Design review of a minibinder against a bacterial DUF5655 domain-containing protein

Target sequence: MTGKTAEKLRSLLKTYDERSAARPPAEVRTAPDEAERRRRACGDRLLNVVRPVLQAFLTELKSAGHEGSIEDRTNTADAYPSVGLMFTPRAPGGVALASTIVFRYDPRRGVAVARDIKPSATKGRVVTTSTDRIGTMRVEAVTPEWVETKTLSFIEAVLKVN

Starting binder sequence: SEAEKFLKIVKEHVGFQDPEELALYREYFLKYIKTGKPPDSKKYSPELKEEFLYLYRLYKKENQ

In silico complex, binder last:
């Protein structure tokens, strides 16, 4: 290889390196836009599929004399979107604590389901903050049946410890 | 095999494809169909146990 050819090659490689270092990778630019689309799509699924199912459970629970609420965090800029059900069972002989089930966007897995079961005071005076993950589903595979299954499992678990 | 039919449903619905996680679903399925009841082992996470029941119902609907 001649010295002139070697200088030309070094110049080409230097130009390539400078271009690569100065330009954001196309994947990085596309990744933020795609990530935002997936986040928004999950938020829409949480609102259109998950929340209506949770609301139906809440209505039945209140009709039976229990307390609860829906926590809708699908329109948040600083956290992954989520929708949850807070459930406080009726406790004629004592004070029940609120338990929660939350459906939250997980960018790696889709929708992750977590529950936090608070037993009555008779079994546990020490408050724990542990949360059990009880399901994961691709966003596009989230159905009312899946949400019903997870929510019913949660309600059953709360009632068994209260 | 029936296990492969079940794993197809797992792959279509669960948001991950880790071969070790799929192997746990396969093992759980085989034990469940053999005995008719959930395996009693701490190697299976609560998440796997809960998701298995839902996915198994889908499997039964497709393969009755």
């Amino acid at each position: 290889m001649t010295g002139k050819t070697a200088e030309k090659l070094r110049s080409l490689l230097k130009t390539y390196d400078e271009r690569s270092a100065a330009r954001p990778p196309a994947e990085v630019r596309t990744a933020p836009d795609e990530a935002e689309r997936r986040r928004r799509a999950c938020g829409d699924r949480l609102l259109n599929v998950v929340r209506p199912v949770l609301q139906a459970f809440l209505t039945e629970l209140k009709s039976a004399g229990h307390e609860g609420s829906i926590e809708d965090r699908t329109n948040t800029a600083d956290a992954y979107p989520s929708v949850g059900l807070m459930f406080t069972p009726r406790a004629p002989g004592g004070v029940a604590l609120a338990s929660t089930i939350v459906f939250r966007y997980d960018p790696r897995r889709g929708v992750a389901v977590a529950r936090d079961i608070k037993p009555s005071a008779t079994k546990g005076r020490v408050v724990t903050t542990s949360t059990d993950r009880i399901g994961t589903m691709r966003v596009e595979a989230v159905t009312p049946e899946w949400v019903e299954t997870k929510t019913l499992s949660f309600i059953e678990a709360v009632l068994k410890v209260n | 095999s029936e296990a492969e039919k079940f794993l197809k449903i797992v792959k279509e619905h669960v948001g991950f494809q880790d071969p070790e996680e799929l192997a746990l679903y396969r093992e759980y399925f085989l034990k469940y169909i053999k005995t008719g009841k959930p395996p009693d082992s701490k190697k299976y996470s609560p998440e796997l146990k809960e998701e298995f029941l839902y996915l198994y119902r889908l499997y039964k609907k497709e393969n009755q």

The site on this DUF5655 protein combines a strand (D132 to M137), a helical face (E145, W146, T149, K150, S153) and a basic patch (R108, R109, R138). The 64-residue binder lays helix 3 against the strand and helical face, while the end of helix 1 and the following loop reach toward the arginines. All residues numbered above 100 belong to the target. Structures and binding outcomes alike are computed, not measured. Each mutant is compared with its parent, the best design up to that point.

1. Once L58N is introduced, the binder is predicted to be much weaker. L58 on helix 3 only grazes target E145, yet the mutant has no reliable pose. That contact hardly explains the loss; asparagine, a poor helix former, may unsettle the helix itself.

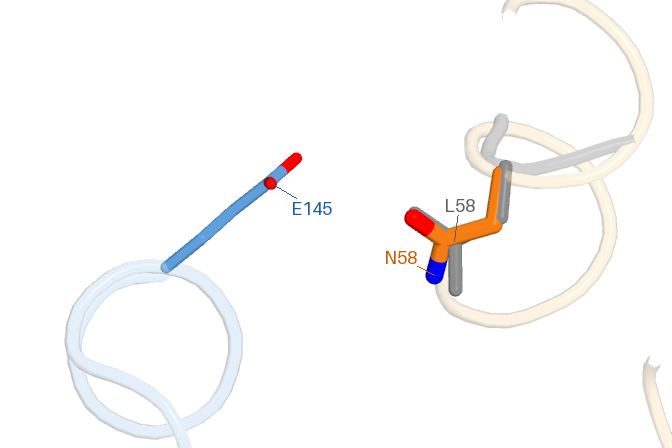
L58N on the parent's pose near target E145, with the old side chain gray, the new one orange and target residues blue. In every panel, a dashed line is a polar contact in that particular model; some don't hold up in repeat predictions, and the text doesn't count them.

2. Mutant V14G has far lower predicted affinity than the parent. The loop valine lightly touches target T136, M137 and R138, and with glycine the binder cannot be placed with confidence. Removing the side chain probably makes the loop too flexible.

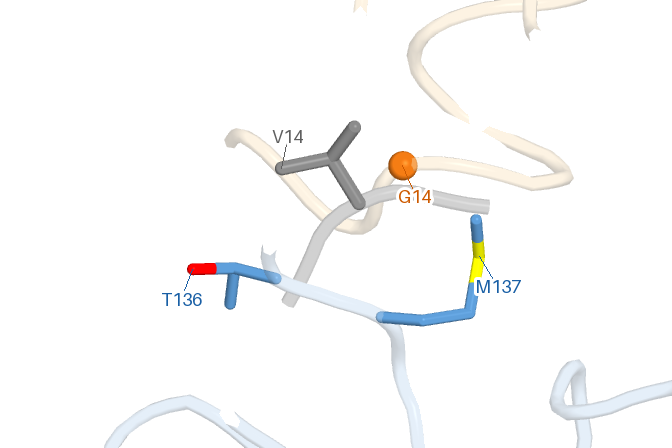
V14G on the parent's pose, with target T136 and M137.

3. After Y54M, the binder is expected to hold the target much more loosely. Y54 on helix 3 rests against target M137, E145 and W146 and hydrogen-bonds to T143. Methionine gives no dependable complex, plausibly because a flexible chain replaces neither the flat ring nor its hydroxyl.

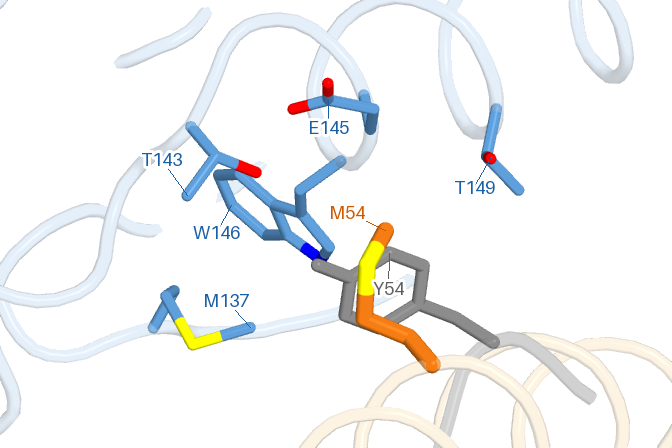
Y54M among target M137, T143, E145, W146 and T149.

4. The model indicates impaired binding for K61E. K61 on helix 3 forms a salt bridge with target E145, and the mutant's placement is uncertain. Reversing the charge likely turns attraction into repulsion.

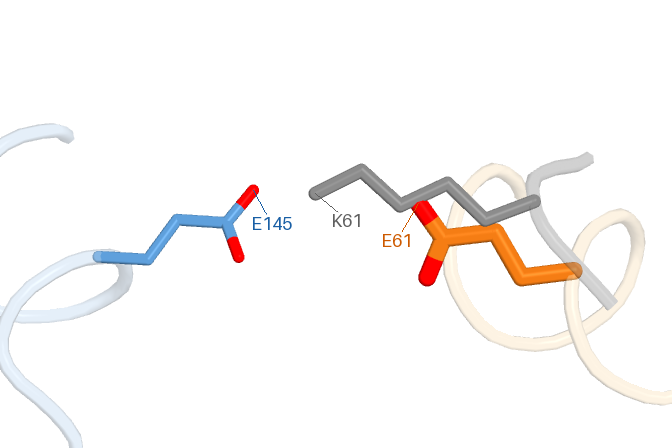
K61E beside target E145.

5. Introduced into this binder, E47T is a large setback for predicted binding. E47 on helix 3 lies along target R133, I134 and G135, whereas threonine yields no convincing pose. Its short, branched side chain may cover the strand poorly and suit the helix less well.

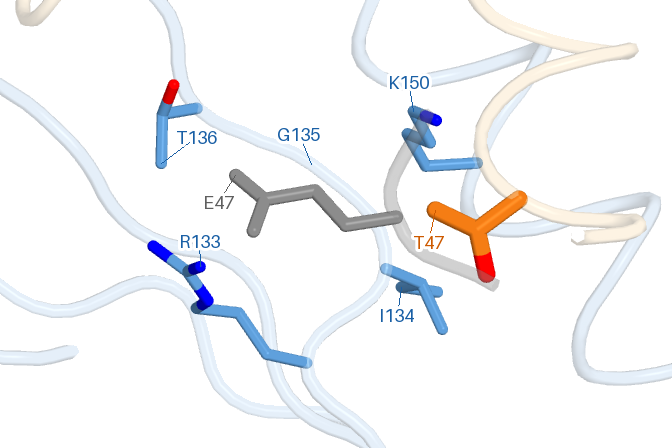
E47T with target R133 to T136 and K150.

6. Once Y54F is introduced, the modelled binder becomes weaker. Phenylalanine keeps the ring but cannot hydrogen-bond to target T143, and the pose is no longer well defined. The loss is smaller than with methionine, suggesting that both ring and hydroxyl contribute.

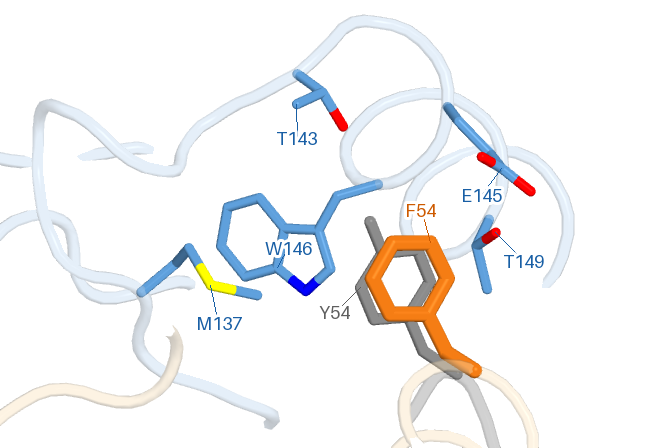
Y54F among target M137, T143, E145, W146 and T149.

7. Mutant P46N has higher predicted affinity and becomes the parent. P46 on helix 3 has no lasting target contact, while asparagine brushes R115, D132, R133 and I134. Elsewhere, binder F16 loses its packing against R109. A small polar residue may suit this charged end of the strand, and removing proline may let the backbone adjust.

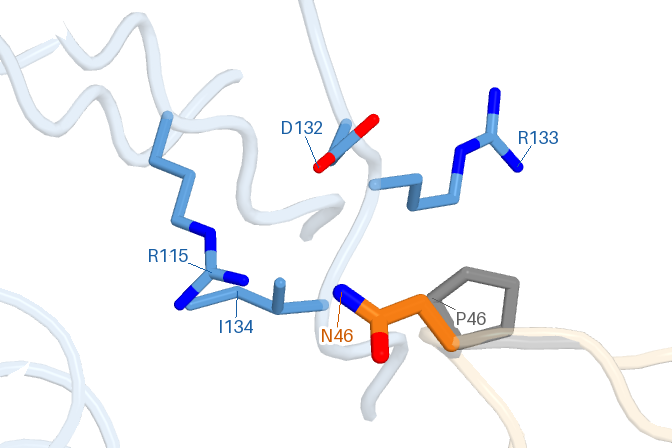
P46N near target R115, D132, R133 and I134.

8. After H13D, the binder is predicted to grip far more loosely than the parent. H13 on helix 1 sits against target M137 and A141, and its backbone hydrogen-bonds to that of R138. Aspartate leaves no reliable pose, perhaps because a short, charged group fits these nonpolar neighbours badly.

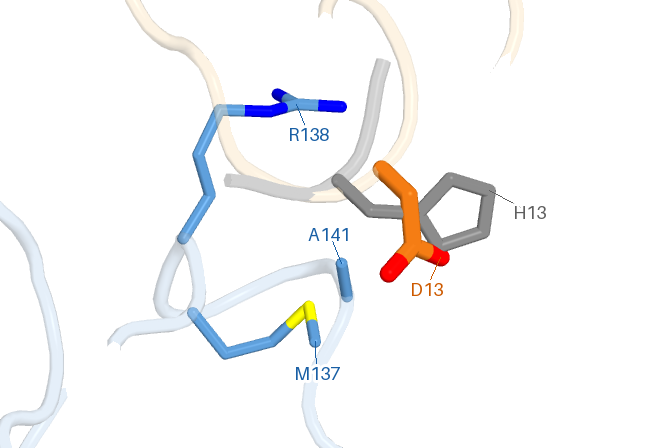
H13D on the parent's pose, with target M137, R138 and A141.

9. For E51N, the model indicates severely impaired binding. E51 on helix 3 hydrogen-bonds to target W146 and the T136 backbone and forms a salt bridge with K150. The mutant cannot be confidently placed. Asparagine is both shorter and neutral, and this edit alone does not separate those effects.

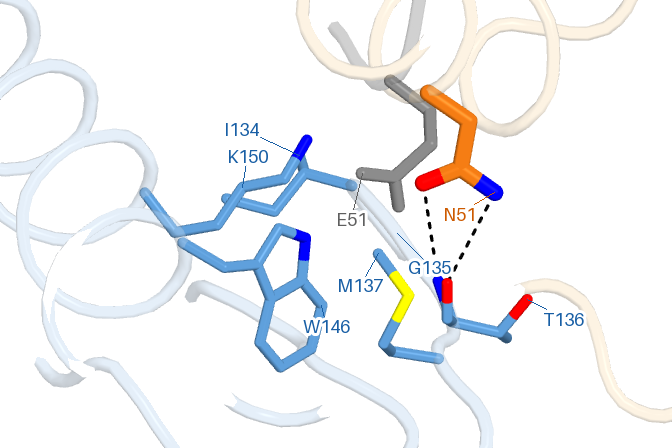
E51N with target I134 to M137, W146 and K150.

10. Introduced into the parent, E51D is neutral for predicted binding and is not kept. Aspartate preserves the bonds to target T136, W146 and K150. Binder N46 gains a hydrogen bond to the R133 backbone, while Y54 loses packing against T149. Set beside E51N, this suggests that the carboxylate matters more than side-chain length.

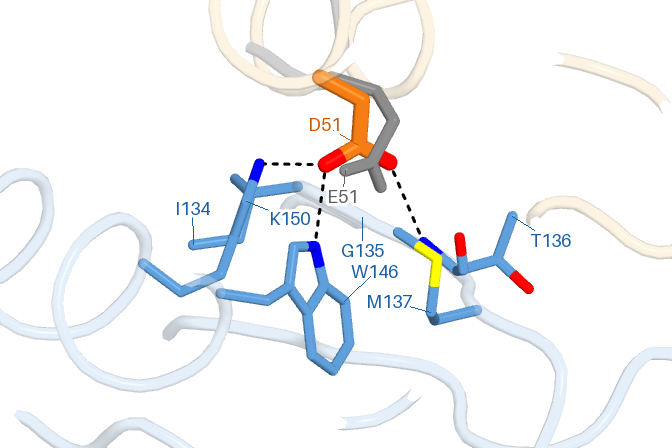
E51D with target I134 to M137, W146 and K150.

11. Once G15I is introduced, the binder is predicted to be tighter, and the edit is carried forward. The loop glycine only skims target R108, R109, M137 and R138, whereas isoleucine packs against R109 and R138. Binder E51 also gains packing with W146, and E47 loses a hydrogen bond to T136. Arginine has a nonpolar stem, which likely offers isoleucine a useful surface.

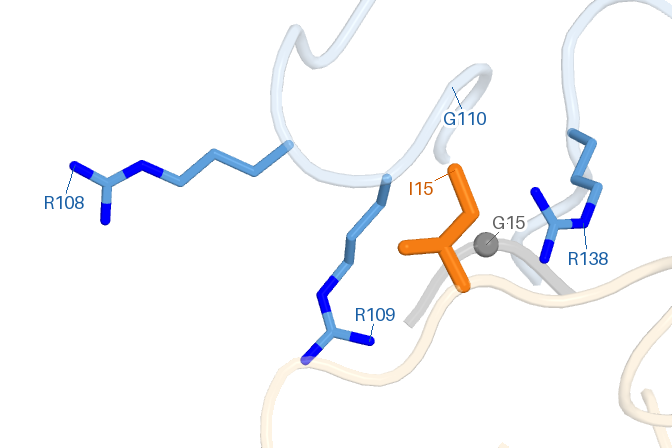
G15I with target R108, R109, G110 and R138.

12. Mutant L55F has predicted affinity similar to the parent's and is not kept. L55 on helix 3 makes no persistent contact, while phenylalanine reaches target M137. Binder Q17 gains packing against R109, E47 trades its backbone hydrogen bond with R133 for a salt bridge, E51 shifts its packing from W146 to G135, and E50 loses a backbone hydrogen bond to K150. The gains and losses appear to cancel.

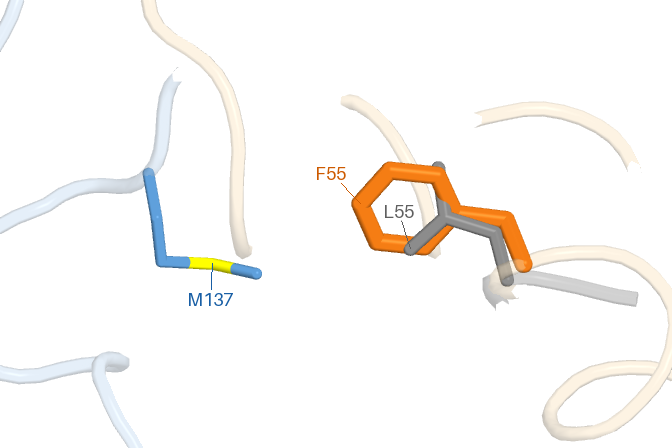
L55F beside target M137.

13. After H13Y, the modelled binder holds on much more loosely. Tyrosine retains histidine's packing against target M137 and A141 and the backbone bond with R138, so the contacts do not explain the loss. Together with H13D, it points to a specific preference for histidine's size or polarity.

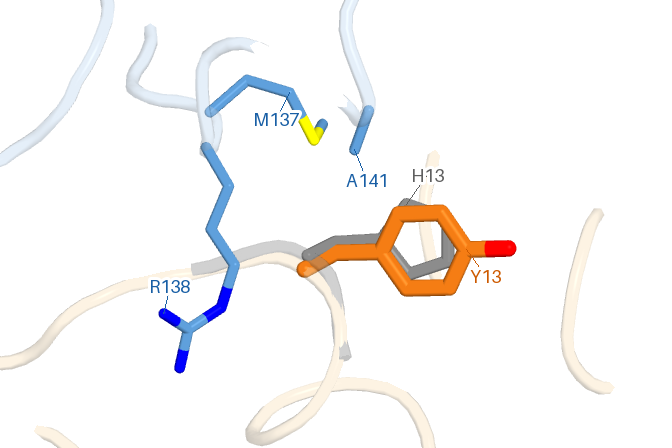
H13Y with target M137, R138 and A141.

14. The model reports greatly impaired binding for Y54Q. In this parent, Y54 contacts target M137, E145, W146 and T149 and hydrogen-bonds to T143. Glutamine produces no trustworthy pose, suggesting that hydrogen-bonding ability cannot stand in for the aromatic surface.

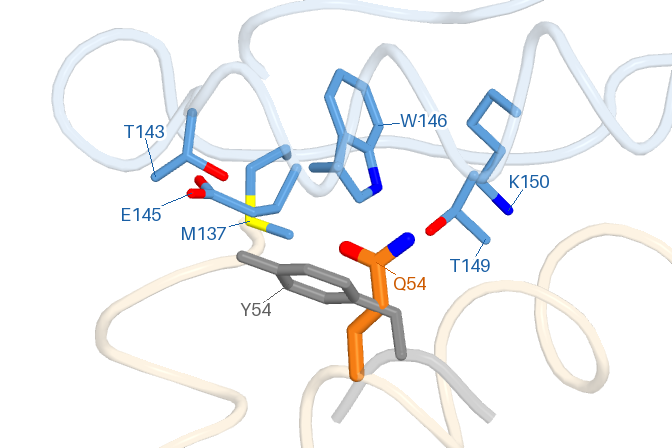
Y54Q among target M137, T143, E145, W146, T149 and K150.

15. Introduced into this binder, V14I improves predicted binding and is carried forward. Valine only brushes target T136 and R138, while isoleucine settles against T136. Binder E47 gains a salt bridge with R133 and E51 gains packing against G135, although E50 loses its backbone hydrogen bond to K150. In contrast to glycine, a slightly larger branched side chain probably fills space while keeping the loop restrained.

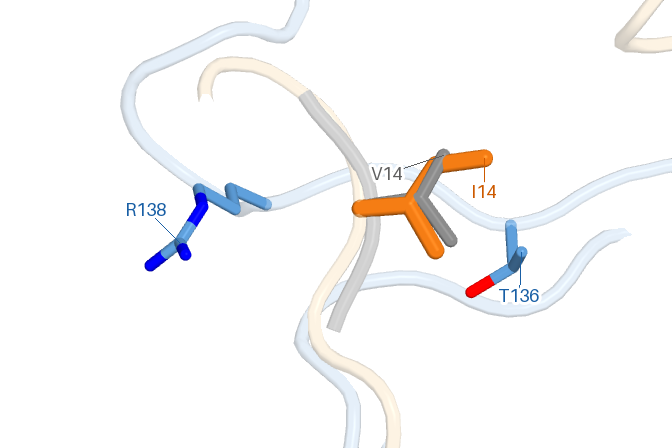
V14I with target T136 and R138.

16. Mutant Y54M, made in the new parent, again has far lower predicted affinity. Y54 here packs against target M137, E145, W146 and T149, and methionine leaves the pose unresolved. This parent shows no hydrogen bond to T143, so the loss strengthens the case for the ring itself.

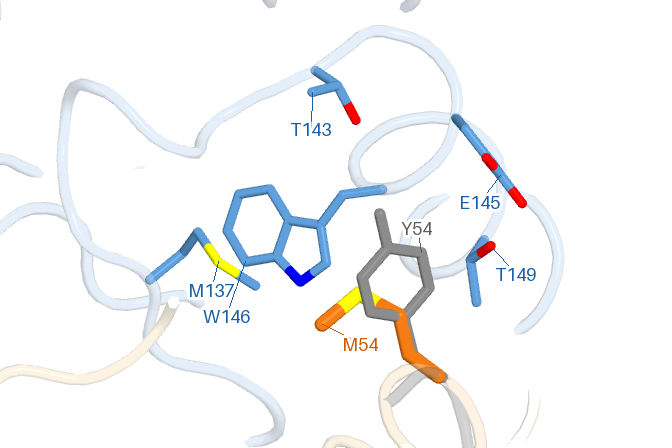
Y54M on the parent's pose, with target M137, T143, E145, W146 and T149.

The best design is P46N+G15I+V14I, which has a confidently modelled interface and is predicted to bind far better than the starting binder.

Final sequence: SEAEKFLKIVKEHIIFQDPEELALYREYFLKYIKTGKPPDSKKYSNELKEEFLYLYRLYKKENQ

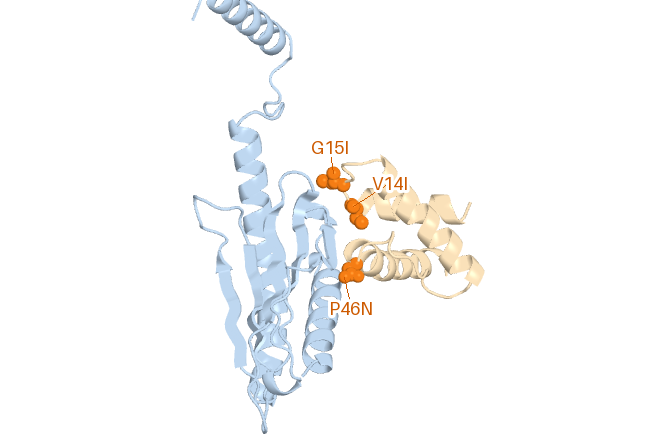
The final complex, with the target pale blue, the binder pale orange and side chains that differ from the start as orange spheres.

The predictions favor a binder whose helix 3 spans the target's strand and helical face. They favor tyrosine at 54 against M137, E145, W146 and T149, a carboxylate of either length at 51 for T136, W146 and K150, and lysine at 61 opposite E145. Glutamate is preferred to threonine at 47, where it follows the strand and, in the final model, pairs with R109 and R133. Asparagine is preferred to proline at 46, where it ends up hydrogen-bonded to D132.

Near the target's arginines, the predictions favor histidine at binder position 13, followed by branched nonpolar residues: I14 against T136, and I15 against R109 and R138. They disfavor aspartate or tyrosine at 13, glycine at 14, a neutral amide at 51, all the tested replacements of Y54, asparagine at the lightly contacting position 58, and a negative charge at 61. Extra aromatic bulk at 55 brings no predicted gain.